# Fitting an antibody to a charged patch on a heme-binding protein

A surface that mixes charged side chains with exposed hydrocarbon poses an awkward problem. Covering the nonpolar parts tends to strip water from the neighboring charges, and a binder has to repay that cost. The site examined here, a set of helices and loops on a heme-binding protein, was such a surface, and the binder was an antibody Fv. However plausible they look, the structures and binding effects below were all computed, and none was measured.

Target sequence: MTTTGKLLDMAKKMAEAAAAKAIAIDVPMVIVICDASGNMVLFNRMEDSLLASMDIATNKAYTAVALKMGTDQAADLAKESGQLFGIASCDKGRMVVFGGGFPIYEGDKIIGGIGVSGGSVAEDMSVAQAGLDVLK

Starting antibody: VH: QVQLVQSGAEVKKPGASVKVSCKAFGYTFTSGTIHWVRQAPGQGLEWVGWIKPGRGKTRYAQKFQGRVTMTRDTSISTAYMELSRLRSDDTAVYYCARRASPLKDELDSWGQGTMVTVSS VL: DIQMTQSPSSVSASVGDRVTIACQASQYIHDGLNWYQQRPGKAPQLLIYAASNLQSGVPSRFSGSGSGTDFTLTINSLQPEDFATYYCQQDDDRPLTFGGGTKLEIK

Residues are numbered sequentially along each chain, without an antibody numbering scheme. In the starting model, heavy-chain CDR-H2 lay against target A24, D26 and D48, while CDR-H3 reached target L50 and E123. The light-chain loops met the helices carrying target K21, I25, M125 and S126. Each variant was built on the current lead, the best design up to that point, and compared with it.

## Light-chain R94->L

Light-chain R94, in CDR-L3, rested against target I25 and formed a salt bridge with target E123. Its mutation to leucine was predicted to be strongly unfavorable for binding, and the starting design remained the lead.

The variant could not be placed on the target with confidence. Arginine offers both an aliphatic stem and a charged tip, and leucine could probably stand in only for the stem.

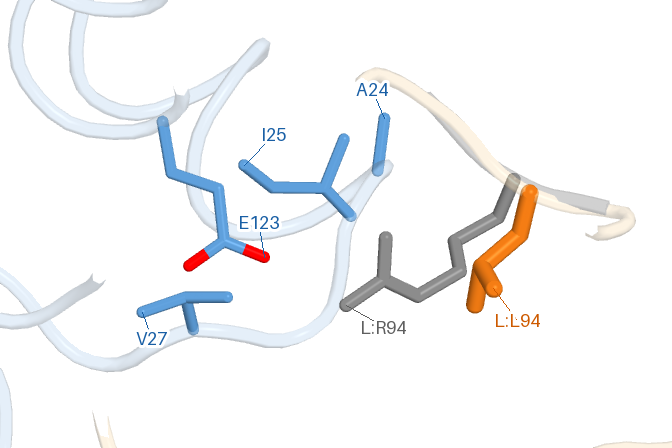
Light-chain R94->L laid onto the earlier design's pose, with the old side chain in gray, the new one in orange, and target A24, I25, V27 and E123 in blue. Each close-up shows one of several predicted models, with close polar atoms joined by dashes; the description keeps to bonds found in a majority of the models.

## Heavy-chain R55->K + light-chain H30->Y

Heavy-chain R55, in CDR-H2, paired with target D48, and light-chain H30, in CDR-L1, lay on target M125 and S126. With lysine and tyrosine in their places, the variant was modelled as probably a better binder and became the current lead.

The lysine kept the salt bridge. The tyrosine retained the histidine's contacts and extended to target A122, which light-chain D92 now also touched. A larger ring may have covered the helix more fully, but the gain could not be assigned to either mutation alone.

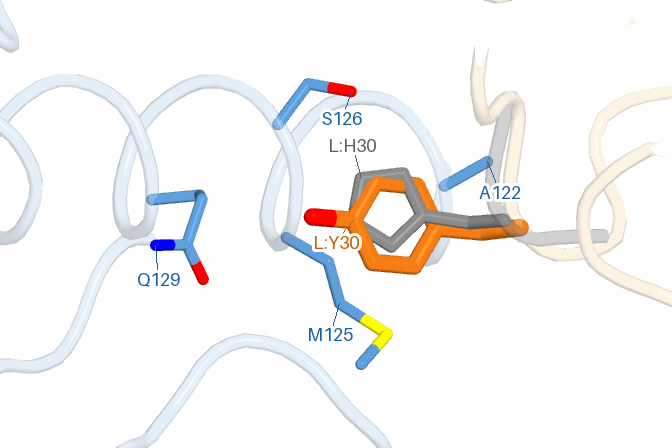
Light-chain H30->Y beside target A122, M125, S126 and Q129.

## Light-chain D93->V

Light-chain D93, in CDR-L3, formed a salt bridge with target K21. Predicted affinity after its mutation to valine was sharply reduced, and the variant was dropped.

No reliable binding geometry emerged. Valine cannot pair with a lysine, so the lost ion pair was the likeliest cause, although a branched residue might also have disturbed the loop.

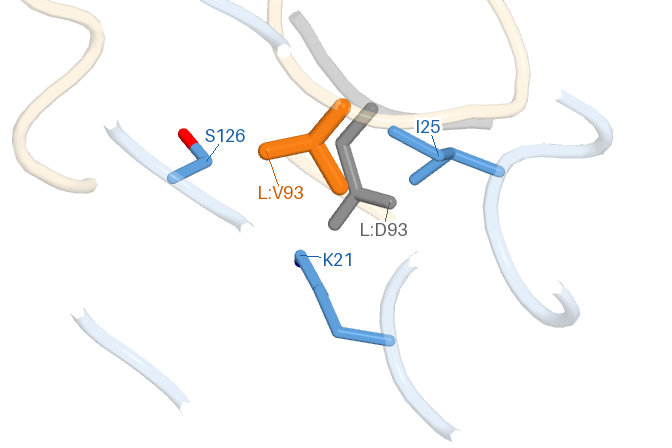
Light-chain D93->V superimposed on the earlier design's pose, with target K21, I25 and S126.

## Heavy-chain R59->V

In the current lead, heavy-chain R59 of CDR-H2 hydrogen-bonded to the backbone of target A24 and lay against target D26, forming a salt bridge with it. The valine variant's computed binding was far weaker than the lead's, so arginine stayed.

The model gave no trustworthy arrangement of the complex. A short, nonpolar side chain presumably could not replace a guanidinium group that served a backbone carbonyl and a carboxylate together.

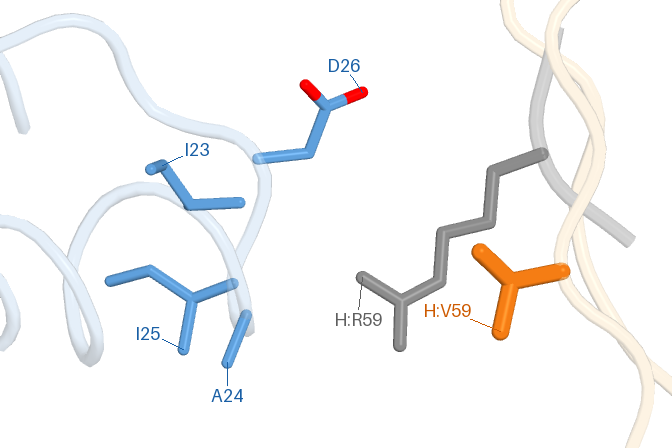
Heavy-chain R59->V with target I23, A24, I25 and D26.

## Heavy-chain D105->L

Heavy-chain D105, in CDR-H3, touched and hydrogen-bonded to target S120, but sat near the like charge of target E123. Compared with the current lead, leucine here produced roughly equivalent predicted binding and was not kept.

The leucine made contact with target S120 and E123. Relief from charge repulsion may have been offset by the lost hydrogen bond and by hydrocarbon crowding a carboxylate.

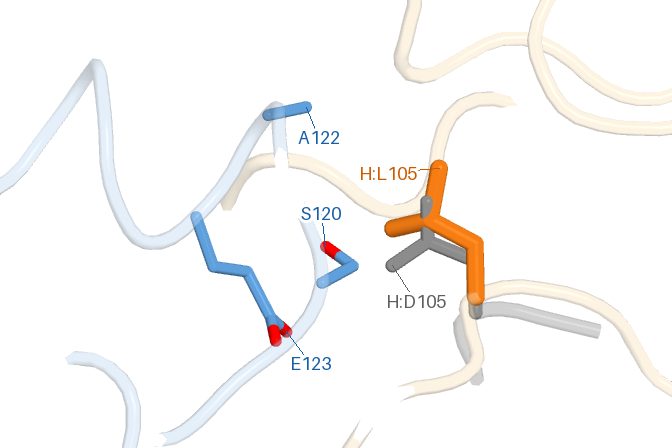
Heavy-chain D105->L near target S120, A122 and E123.

## Heavy-chain L103->Q

Heavy-chain L103, also in CDR-H3, leaned on target L50. With glutamine in its place, modelled binding deteriorated severely relative to the current lead, which was retained.

The variant's position on the target was uncertain. Glutamine is close to leucine in size, which suggested that the trouble lay in bringing a polar amide to a hydrophobic contact.

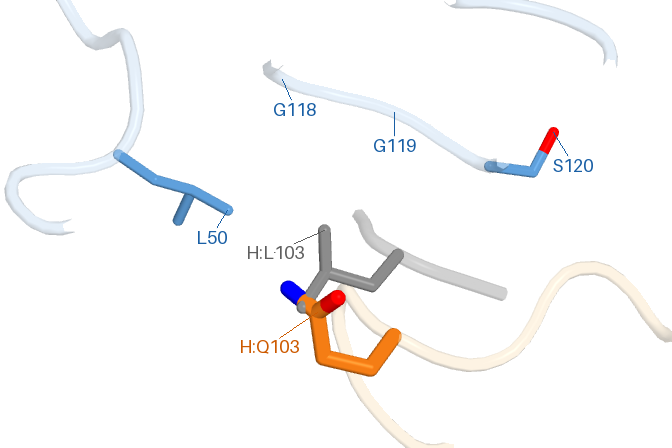
Heavy-chain L103->Q overlaid on the earlier design's pose, with target L50, G118, G119 and S120.

## Light-chain D92->N

Light-chain D92, in CDR-L3, contacted target A122 and hydrogen-bonded to target S126. The mutation to asparagine was predicted to be favorable, and this variant became the current lead.

The asparagine only grazed target K21, I25, A122, E123 and S126, while light-chain R94 gained a salt bridge with target D26. The new residue's own contacts did not explain the improvement. Removing a negative charge near target E123, with little change of shape, may have let the loop settle better.

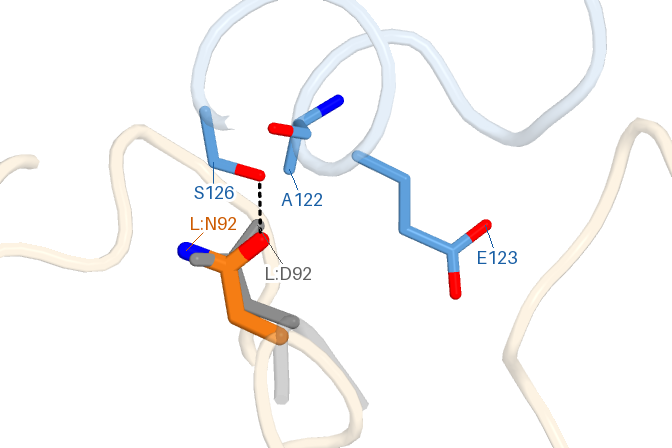
Light-chain D92->N alongside target A122, E123 and S126.

## Heavy-chain L103->T

Heavy-chain L103 still rested on target L50 in the new lead. The threonine variant was computed to be probably a worse binder and was set aside.

Threonine touched target G119 instead of L50. It was probably too short to maintain the hydrophobic contact that leucine had made.

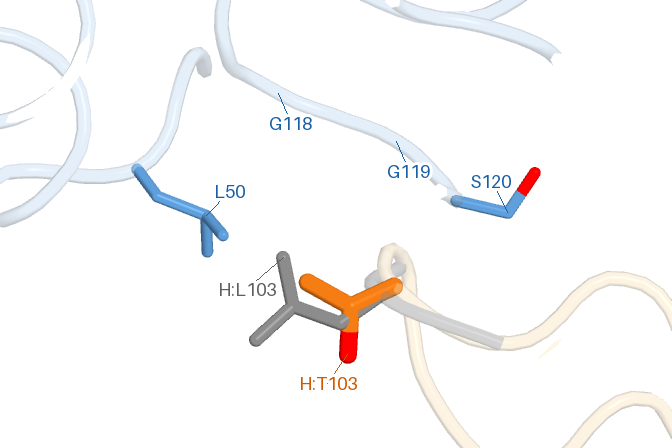
Heavy-chain L103->T with target L50, G118, G119 and S120.

## Heavy-chain L103->Y + light-chain D91->Y

Tyrosines replaced both heavy-chain L103, the partner of target L50, and light-chain D91, a CDR-L3 carboxylate close to that of target E123. Expected affinity after the paired mutations was reduced, and neither was carried forward.

Heavy-chain Y103 still met target L50, and light-chain Y91 lay against target S120 and E123. Light-chain N92 gained contact with target A122, while heavy-chain D105 lost its packing against target S120. The rings may have crowded this region, although either could have been responsible.

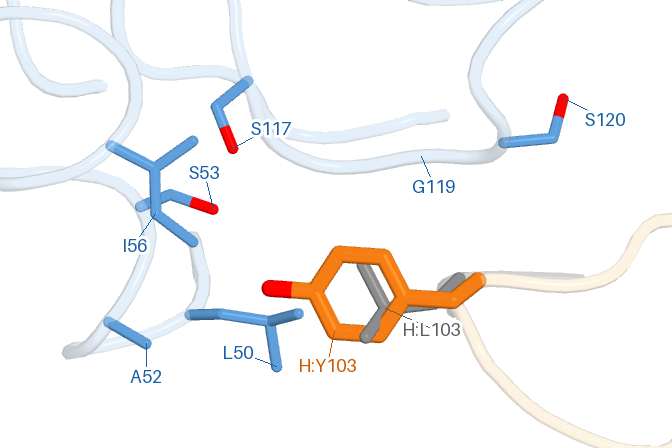
Heavy-chain L103->Y among target residues including L50, A52, S53 and I56.

## Heavy-chain P102->N

Heavy-chain P102, in CDR-H3, also sat against target L50. The asparagine variant's predicted binding was on par with that of the current lead, so proline remained.

The new residue made a backbone-to-backbone hydrogen bond with target S120 in place of the nonpolar contact. One interaction apparently compensated for the other.

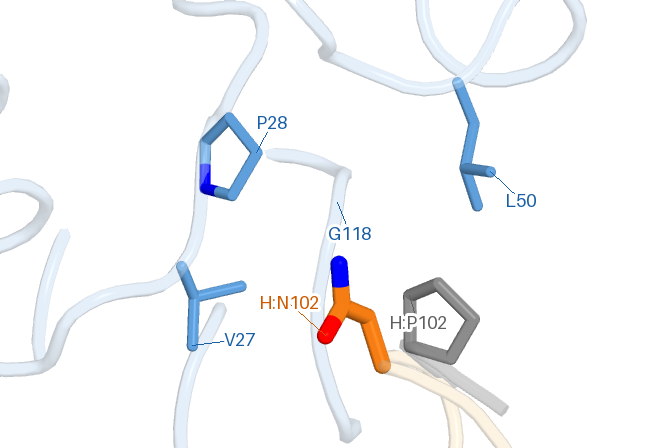
Heavy-chain P102->N near target V27, P28, L50 and G118.

## Heavy-chain D105->T + light-chain Y30->H

Heavy-chain D105 was still hydrogen-bonded to target S120 near E123, and light-chain Y30 covered target A122, M125 and S126. Threonine at the first position and a return to histidine at the second produced looser modelled binding, and the lead stood.

The threonine touched target S120 without the hydrogen bond, the histidine missed target S126, and light-chain R94 lost its salt bridge with target D26. The result was consistent with a preference for tyrosine, but again that mutation was not isolated.

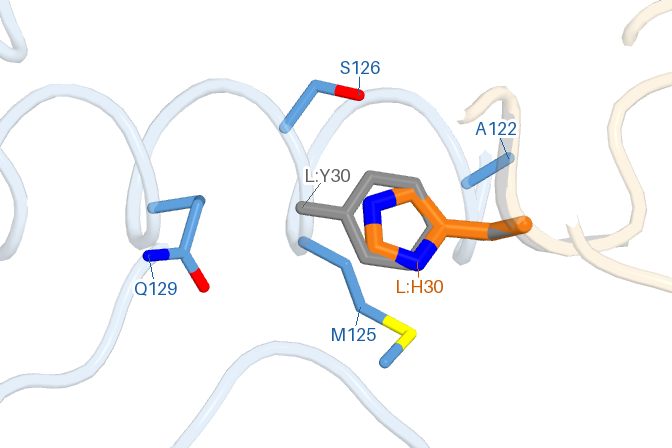
Light-chain Y30->H beside target A122, M125, S126 and Q129.

## Heavy-chain D105->A

This mutation cut heavy-chain D105 back to a methyl group, removing the carboxylate that bonded to target S120 and approached target E123. Relative to the current lead, predicted binding improved, and the variant took its place.

Alanine scarcely reached either residue. Elsewhere, heavy-chain W50 gained a hydrogen bond to target D26, light-chain N92 gained one to the backbone of target A122, and light-chain D91 no longer held its charge close to target E123. Shedding the charge without adding bulk probably let the whole interface seat better.

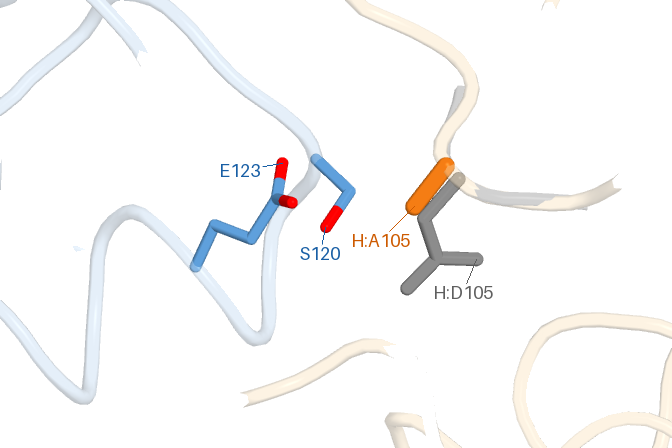
Heavy-chain D105->A with target S120 and E123.

## Heavy-chain A105->L

Heavy-chain A105 made only glancing contact with target S120 and E123. Enlarging it to leucine was computed to be strongly unfavorable, and alanine was kept.

Leucine pressed against target S120. Heavy-chain K57 gained a salt bridge with target D26 and light-chain N92 packed against target A122, but target D26 lost its hydrogen bond from heavy-chain W50 and its salt bridge with light-chain R94. Bulk here seemed to shift distant contacts. Leucine's earlier tie with aspartate fitted this reading, since each may have carried a different penalty that alanine avoided.

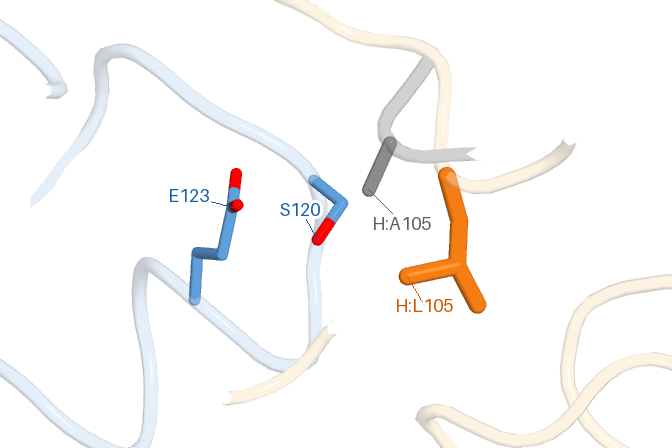
Heavy-chain A105->L with target S120 and E123.

## Light-chain D31->G

Light-chain D31, in CDR-L1, only brushed target A122. Its mutation to glycine was modelled as probably a neutral change and was not adopted.

Glycine stayed just as marginal, although light-chain Y30 gained contact with target Q129. The aspartate side chain had apparently contributed little.

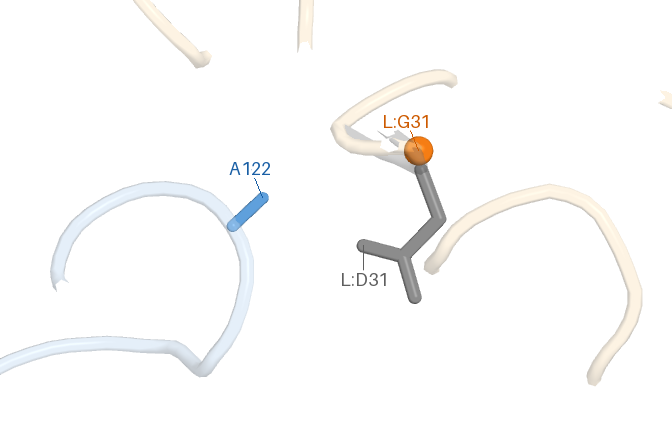
Light-chain D31->G next to target A122.

## Light-chain D91->E

In the current lead, light-chain D91 hardly contacted target E123. Predicted affinity after lengthening it to glutamate was essentially unchanged, and the lead kept its aspartate.

The glutamate hydrogen-bonded to target S120 and lay against target A122. These contacts may only have repaid the cost of bringing a carboxylate further into an acidic region.

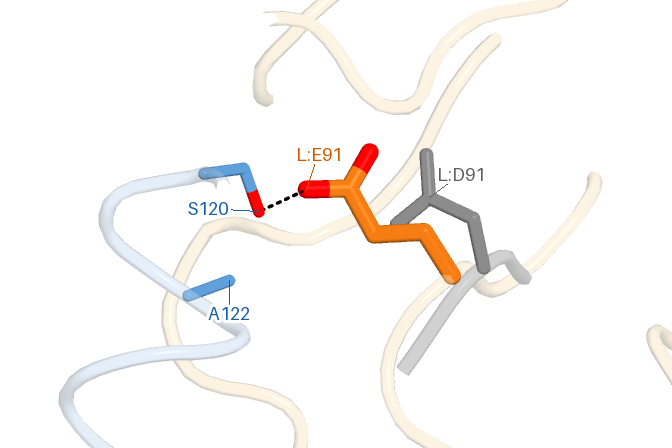
Light-chain D91->E near target S120 and A122.

## Heavy-chain R55->K + D105->A with light-chain H30->Y + D92->N

The best design overall was the lead established by heavy-chain D105->A, which also carried heavy-chain R55->K and light-chain H30->Y + D92->N. It was predicted to bind far better than the starting antibody, and its interface was modelled with confidence.

Final antibody: VH: QVQLVQSGAEVKKPGASVKVSCKAFGYTFTSGTIHWVRQAPGQGLEWVGWIKPGKGKTRYAQKFQGRVTMTRDTSISTAYMELSRLRSDDTAVYYCARRASPLKAELDSWGQGTMVTVSS VL: DIQMTQSPSSVSASVGDRVTIACQASQYIYDGLNWYQQRPGKAPQLLIYAASNLQSGVPSRFSGSGSGTDFTLTINSLQPEDFATYYCQQDNDRPLTFGGGTKLEIK

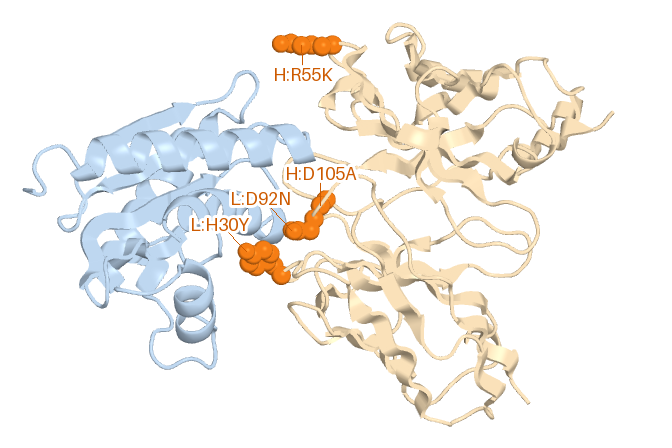
The whole final complex, with the target in pale blue, the antibody in pale orange and the side chains that differ from the start as orange spheres.

The predictions favored complementary partners for the target's charges: light-chain D93 for target K21, light-chain R94 for target D26 and E123, and heavy-chain R59 for target D26 and the A24 backbone. A nonpolar replacement at any of these was very costly in the models. Heavy-chain W50 and K52 also engaged target D26, and heavy-chain R99 paired with target E123, though none of them was varied. Either lysine or arginine at heavy-chain position 55 reached target D48.

On the nonpolar patches, the predictions favored leucine at heavy-chain position 103 against target L50, over polar or shorter residues. Less certainly, they favored tyrosine at light-chain position 30 across target A122, M125 and S126. Near target S120 and E123 they preferred compact, neutral side chains, namely alanine at heavy-chain position 105 and asparagine at light-chain position 92. The things to avoid there were a negative charge at either position and a bulky replacement for the alanine.